A cysteine on a helix of the target, a bacterial tetratricopeptide repeat protein, lay among the hydrophobic and polar side chains that made up the binding site for a designed nanobody (VHH). Every structure described here was computed, and every shift in binding is a prediction rather than a measurement.

Target sequence: GEALEAFDDVIARLPNLAAAHDLRARTLAALGRHREALRGFERALAIEPRNIEMLCNRGTALSLLDRQEEAIEAFEQGLA

Starting nanobody: EVQLVESGGGLVQPGGSLTLSCAASGFSVSTNAMAWYRQAPGKKRELVAYIFPGGFTSYMKSVKGRFTISRDNAKNSVYLQMNSLRAEDTAVYYCAAADFSNNKAYWGQGTLVTVSS

Folding the sequences together gives this model.
């Protein structure tokens, strides 16, 4: 929808802004598009690999995709 | 100063129940991620349950269906309801917080749960 278009425009202008990738991924997750959300969180983490919120967001996406061992690992990285 | 204070641990028989509490101060449980970890004697610390600001929860496989993590935003507290307890649940249980605003993690001092006949 409108939120995804806005984030795509921000990313086109500022492709290395981790927060934009994270916010877009959170929008996809809210729409139930969890595999796409996971890829977005991973793009954000490629930019900010120690961001606790983004690590936890990745963990949540993994858990919703029934990838529980990977989700636990992501959560543990956020709390390490 | 952030503090996490666990309570509710104790001795319980197999099949029994306990509720652990974690009272937080210095940050909000409603806007941050909260978790319970446990460490059994001679074992590595392991994640038990996790709760996100929006209410999403996740559990390790061995406790799913038996344990429930919950949050009371008004009391700034997180709980772990432990049902159908087993000997292997014996551990020190720790409350942990992921503070998203400051990009930091915080830990409580732990509360001991012993499951024994």
């Amino acid at each position: 929808g409108e939120a995804l278009e806005a984030f795509d425009d921000v990313i086109a202008r500022l492709p290395n802004l981790a927060a934009a990738h994270d916010l877009r991924a959170r929008t996809l997750a809210a729409l139930g598009r969890h595999r796409e959300a996971l890829r977005g969180f991973e793009r954000a983490l490629a930019i900010e690999p120690r961001n606790i919120e983004m690590l936890c967001n990745r963990g949540t996406a993994l858990s919703l995709l029934d990838r529980q061992e990977e989700a636990i690992e992501a959560f543990e990285q956020g709390l390490a | 100063e952030v503090q996490l204070v666990e309570s509710g641990g104790g001795l319980v028989q197999p099949g029994g129940s306990l509720t652990l509490s974690c009272a937080a101060s210095g940050f909000s449980v409603s806007t941050n991620a909260m978790a319970w970890y446990r460490q059994a004697p001679g074992k590595k610390r392991e994640l038990v349950a996790y709760i996100f600001p929006g209410g999403f929860t996740s559990y390790m496989k061995s406790v799913k269906g038996r344990f429930t993590i919950s949050r009371d935003n008004a009391k700034n507290s997180v709980y772990l309801q432990m049902n159908s307890l087993r000997a292997e649940d014996t551990a020190v249980y720790y409350c942990a917080a992921a503070d998203f605003s400051n990009n930091k993690a915080y830990w409580g001092q732990g509360t001991l749960v012993t499951v024994s006949s």

Residues are numbered sequentially along each chain, not by an antibody scheme. At the start, the nanobody's Tyr50 and Phe52 in CDR2 and Phe100 in CDR3 gathered around that cysteine, Cys56. Its Phe56, Ser58, Asn103 and Ala105 extended the interface, as did framework residues Tyr37 and Leu47. Each round made a change to the parent, meaning the best design up to that point, and was judged against it.

## Round 1: Tyr50→Met

Tyr50→Met in CDR2 was computed to be unfavorable. The tyrosine had rested against the target's Cys56 and Phe75, whereas the methionine variant could not be placed reliably. A flexible chain may be a poor substitute for a flat ring on this surface.

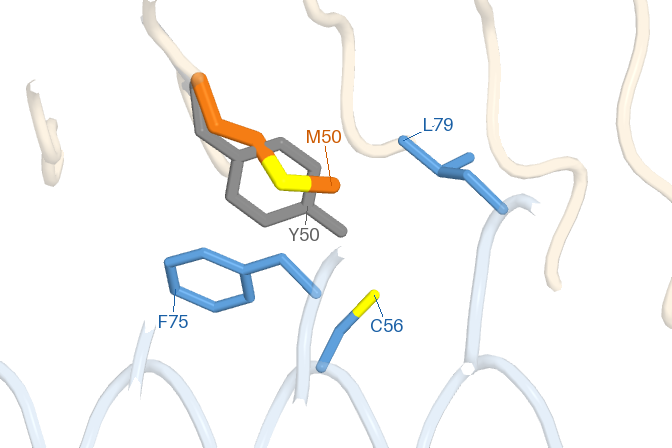
Tyr50→Met, with the old side chain in gray, the new one in orange, and target residues Cys56, Phe75 and Leu79 in blue. Throughout, dashed lines are the polar contacts of just the one model drawn; the discussion ignores those that don't recur across predictions.

## Round 2: Tyr50→Arg

With Tyr50→Arg, predicted binding was weaker. No dependable model of the complex emerged, but a charged group would plausibly be costly to bury against the target's largely nonpolar Cys56 and Phe75. The parent kept its tyrosine.

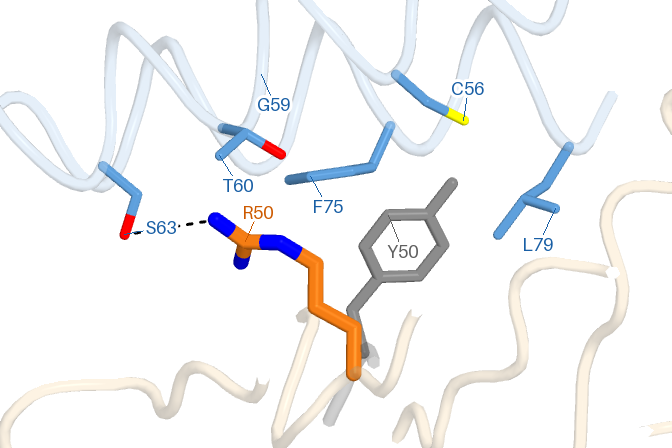
Tyr50→Arg among target residues including Cys56, Thr60, Phe75 and Leu79.

## Round 3: Phe56→Asn

Phe56→Asn, also in CDR2, gave a predicted loss. The nanobody's phenylalanine had covered Thr60, Ser63 and Leu64 on a target helix. The variant's placement was uncertain, though a small polar amide would probably cover less of that patch and pair poorly with the leucine.

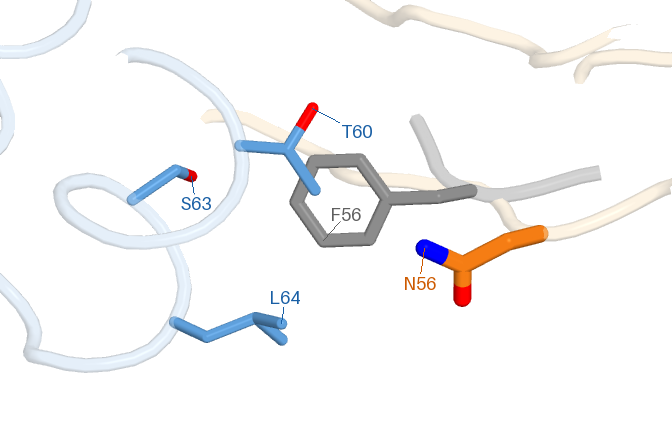
Phe56→Asn beside the target's Thr60, Ser63 and Leu64.

## Round 4: Phe100→Trp

In CDR3, Phe100→Trp was predicted to be deleterious. The phenyl ring had fitted against the target's Ile52, Glu53 and Cys56. The larger indole may have been too bulky there, although the variant's modelled position was too doubtful to show it.

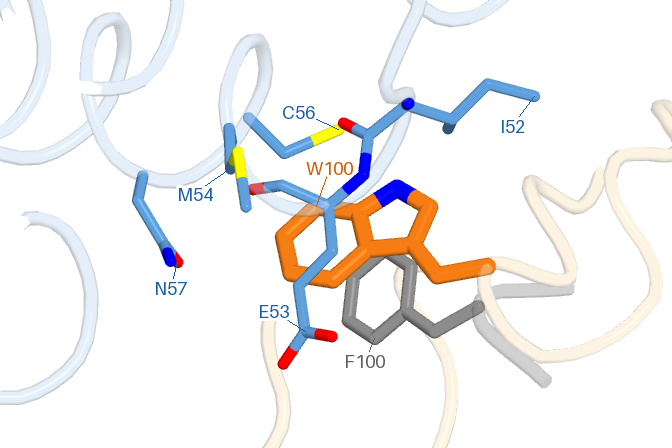
Phe100→Trp, with the variant laid onto the parent's pose, near target residues Ile52, Glu53, Met54, Cys56 and Asn57.

## Round 5: Ala98→Phe

Ala98→Phe in CDR3 weakened predicted binding. The alanine had only grazed the target's Ile52, Cys56 and Leu79, and the variant yielded no trustworthy complex. Light contact need not mean spare room, and the gap was perhaps too narrow for a ring.

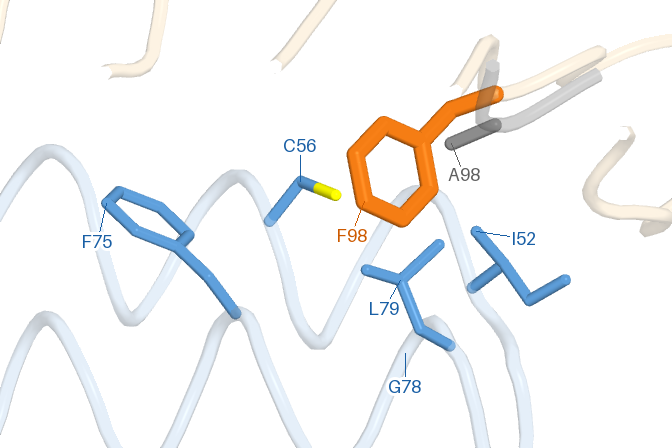
Ala98→Phe with target residues Ile52, Cys56, Phe75, Gly78 and Leu79.

## Round 6: Phe100→Leu

A predicted loss followed from Phe100→Leu. Whether leucine still reached the ring's partners on the target, Ile52, Glu53 and Cys56, could not be determined. Since leucine is also hydrophobic, the result suggested that shape or aromatic character mattered at this CDR3 position.

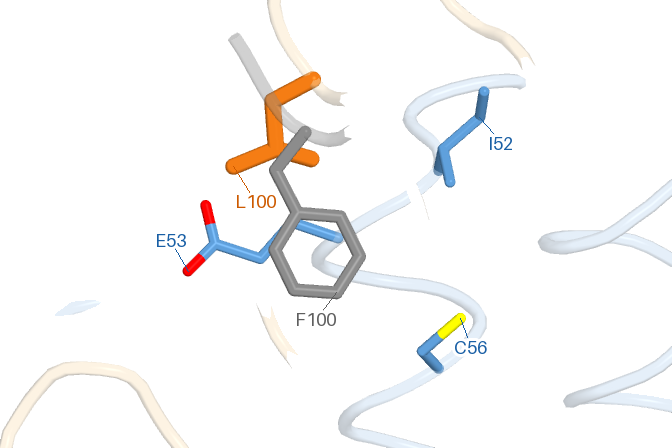
Phe100→Leu next to the target's Ile52, Glu53 and Cys56.

## Round 7: Ser58→Ile

Ser58→Ile in CDR2 was predicted to be roughly neutral, and the parent stayed as it was. Serine had formed hydrogen bonds with the target's Ser63 and Gln68, while isoleucine lay against Ser63 and Phe75. The added nonpolar contact seemed to repay the lost hydrogen bonds and little more.

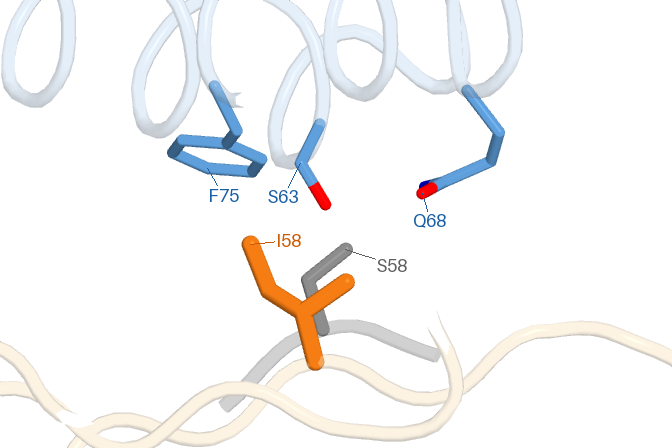
Ser58→Ile with target residues Ser63, Gln68 and Phe75.

## Round 8: Asn103→Pro

The CDR3 change Asn103→Pro was computed to be unfavorable. Asparagine had hydrogen-bonded to the target backbone at Arg50 and Ile52 and also leaned on Ile52. The variant had no well-defined placement. Proline cannot donate a hydrogen bond and restricts loop shape, and either could account for the result.

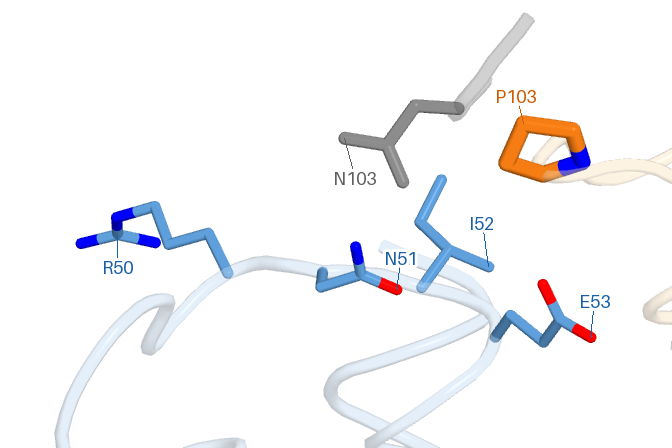
Asn103→Pro alongside the target's Arg50, Asn51, Ile52 and Glu53.

## Round 9: Asn103→Thr

Predicted binding was weaker with Asn103→Thr, so the starting design remained the parent. The new contacts could not be established. Threonine can form hydrogen bonds, but it is shorter and branched, so reaching the target backbone at Arg50 and Ile52 may depend on the geometry of asparagine's amide.

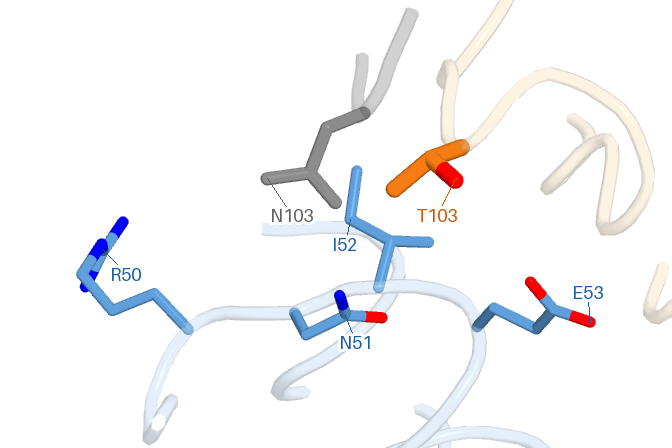
Asn103→Thr beside the target stretch from Arg50 to Glu53.

## Round 10: Phe52→His

Phe52→His in CDR2 produced a large predicted gain and was carried forward. Phenylalanine had pressed against the target's Cys56 and Asn57. Histidine kept the Cys56 contact, reached Thr60 and formed a hydrogen bond with Asn57. A ring with polar nitrogens apparently suited this spot, where the cysteine borders polar side chains.

Elsewhere, the nanobody's Leu47 gained packing and a backbone hydrogen bond with target Glu76, and its Ala98 settled against target Leu79. Part of the benefit may therefore have come from a closer fit of the whole nanobody.

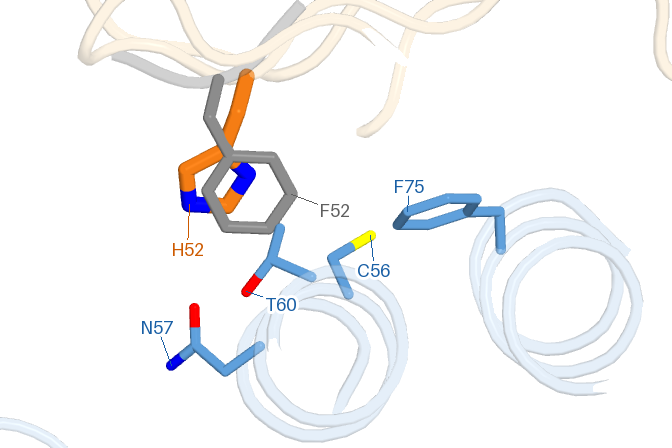
Phe52→His with target residues Cys56, Asn57, Thr60 and Phe75.

## Round 11: Tyr50→Ile

On the His52 parent, Tyr50→Ile was predicted to be strongly deleterious. Isoleucine still touched the target's Phe75 but no longer reached Cys56. The nanobody's His52 moved its hydrogen bond from target Asn57 to Thr60, its Ser58 lost the bond to Gln68, and its Tyr37 came away from Glu76. These scattered effects suggested that the tyrosine helped hold its neighbors in register.

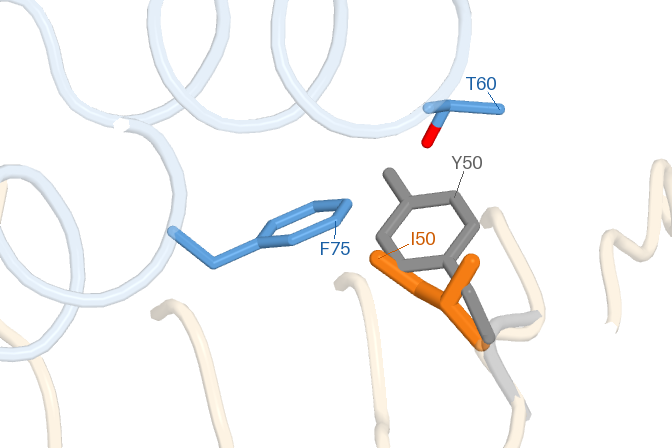
Tyr50→Ile, with the parent laid onto the variant's pose, near the target's Thr60 and Phe75.

## Round 12: Ala96→Phe

Ala96→Phe, at the base of CDR3, made predicted binding much weaker. Alanine had only brushed the target's Leu79, and no credible arrangement was found for the variant. A bulky ring might have crowded the target or disturbed the nanobody's own packing.

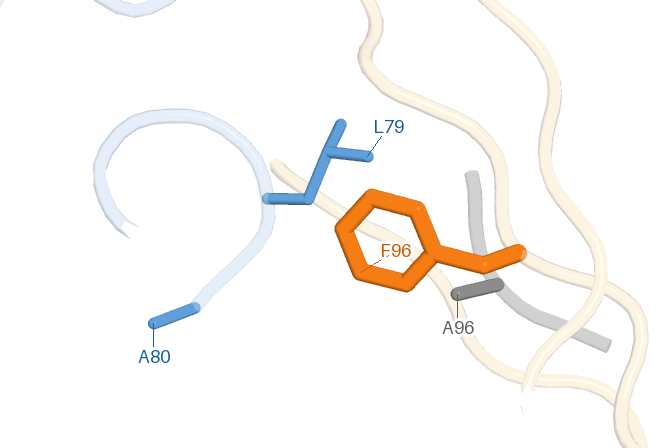
Ala96→Phe near target residues Leu79 and Ala80.

## Round 13: Asn102→Arg

Asn102→Arg in CDR3 was predicted to be beneficial and joined His52 in the parent. Neither side chain made a lasting contact with the target, so the contacts did not explain the result. Longer-range attraction to acidic target residues or an effect on loop shape remained conjecture.

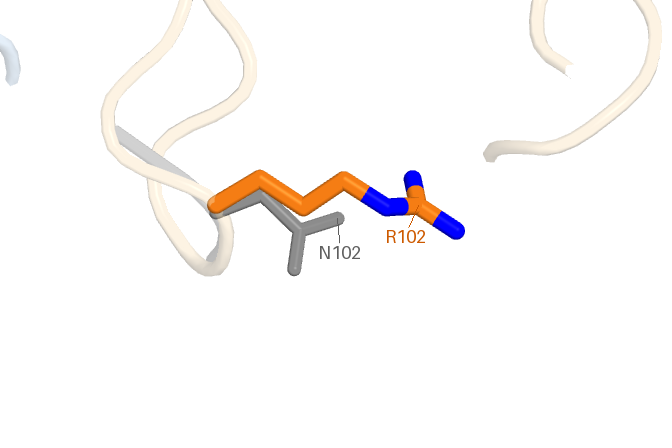
Asn102→Arg, with no target residue close enough to be drawn.

## Round 14: Phe100→Lys

Phe100→Lys brought a large predicted loss. The ring had lain against the target's Ile52, Glu53 and Cys56, and the lysine variant could not be positioned with any certainty. Although lysine could in principle pair with Glu53, any such attraction appeared to be outweighed by losing the ring's packing.

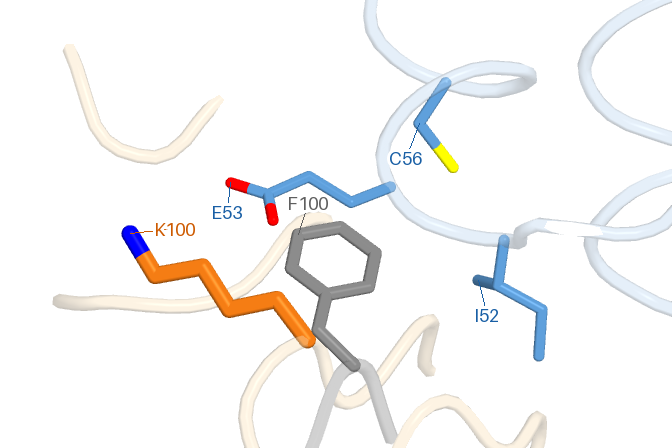
Phe100→Lys with the target's Ile52, Glu53 and Cys56.

## Round 15: His52→Ser

His52→Ser was computed to be unfavorable, and histidine stayed. It had packed against the target's Cys56 and Thr60 and hydrogen-bonded to Asn57, whereas serine made no consistent contact. The nanobody's Tyr50 also lost touch with target Leu79. Polarity alone seemed insufficient without the ring's reach.

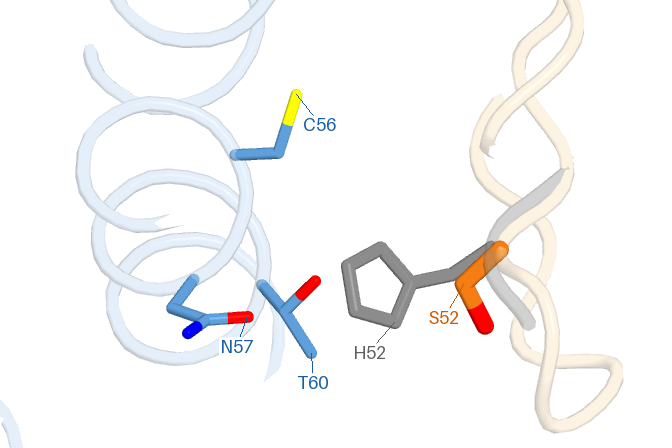
His52→Ser beside target residues Cys56, Asn57 and Thr60.

## Round 16: Ser58→Phe

Predicted binding was stronger with Ser58→Phe, which was carried forward alongside His52 and Arg102. In the parent, serine had hydrogen-bonded to the target's Gln68 and touched Phe75. Phenylalanine gave up that bond but spread across Ser63, Gln68, Ile72 and Phe75, while the nanobody's Leu47 lost its packing against target Glu76.

The broad ring probably covered enough surface to outweigh these losses. Isoleucine had covered less and only broken even, although it was tried on a different parent.

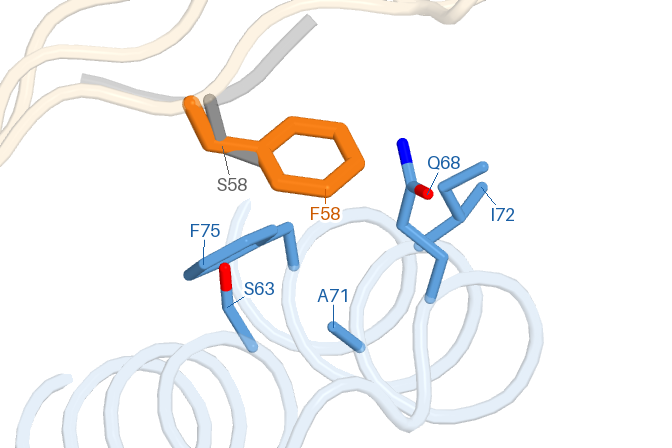
Ser58→Phe among the target's Ser63, Gln68, Ala71, Ile72 and Phe75.

## Round 17: Tyr50→Leu

Tyr50→Leu was predicted to be deleterious. In this parent, tyrosine spanned the target's Cys56, Phe75 and Leu79, but leucine retained only Phe75. The nanobody's His52 also lost its packing against target Cys56 and Thr60. Like isoleucine, leucine seemed unable to bridge the patch or keep the histidine in place.

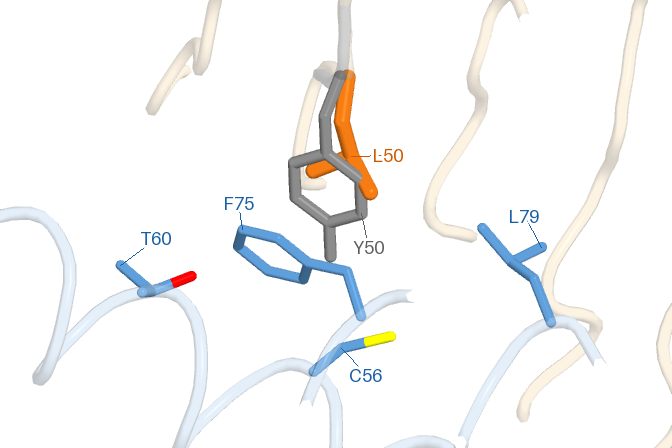
Tyr50→Leu with target residues Cys56, Thr60, Phe75 and Leu79.

## Round 18: Phe100→Tyr

Phe100→Tyr led to a predicted loss and was not kept. Both rings contacted the target's Ile52, Glu53 and Cys56, so the contacts offered no explanation. The extra hydroxyl may have been awkward to accommodate or costly to remove from water.

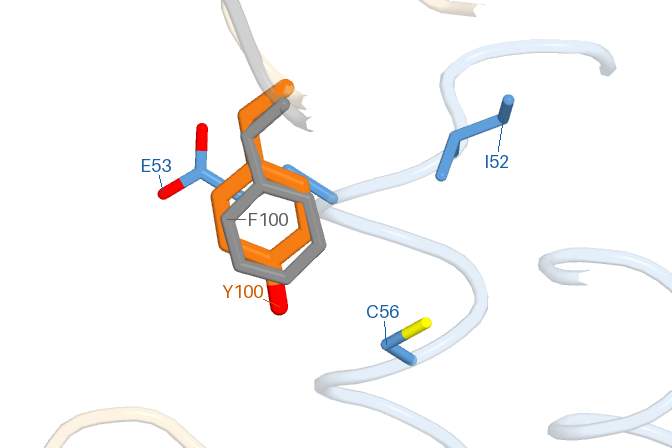
Phe100→Tyr against the target's Ile52, Glu53 and Cys56.

## The resulting design

The best design combined Phe52→His/Ser58→Phe/Asn102→Arg. Its predicted binding was much stronger than that of the start, and its interface was modelled with confidence.

Final nanobody: EVQLVESGGGLVQPGGSLTLSCAASGFSVSTNAMAWYRQAPGKKRELVAYIHPGGFTFYMKSVKGRFTISRDNAKNSVYLQMNSLRAEDTAVYYCAAADFSRNKAYWGQGTLVTVSS

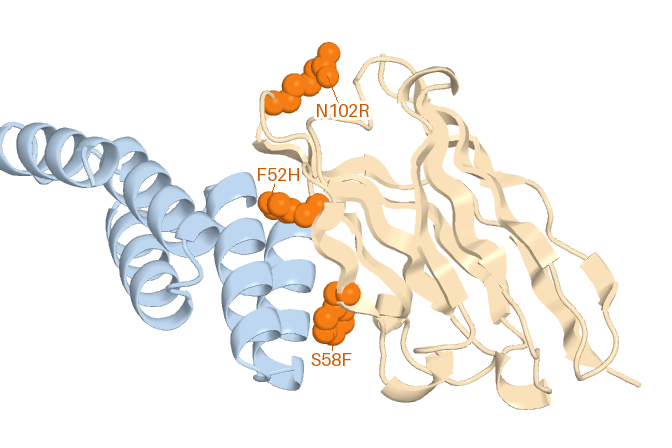
The whole final complex, with the target in pale blue, the nanobody in pale orange and the side chains that differ from the start as orange spheres.

The predictions favored a cluster of rings around the target's Cys56, each with its own requirements. Nanobody position 50 did best with tyrosine, which bridged Cys56, Phe75 and Leu79. Position 52 favored histidine, which combined packing with a hydrogen bond to Asn57. At position 100, facing Ile52 and Glu53, phenylalanine was preferred even over tyrosine and tryptophan.

Around that core, the predictions favored phenylalanine at nanobody position 56, over the target's Thr60, Ser63 and Leu64, and at position 58, reaching Ile72 and Phe75. Asparagine was preferred at position 103, where it bonded to the target backbone, and arginine at 102, despite its lack of steady contact. The nanobody's Tyr37, Ala105 and Trp107 met target Leu79, and its Leu47 met Phe75, but none of these was varied.

The changes to avoid, according to the predictions, were nonaromatic replacements for the interface rings, proline or threonine at position 103, and bulky rings in place of the small alanines at nanobody positions 96 and 98.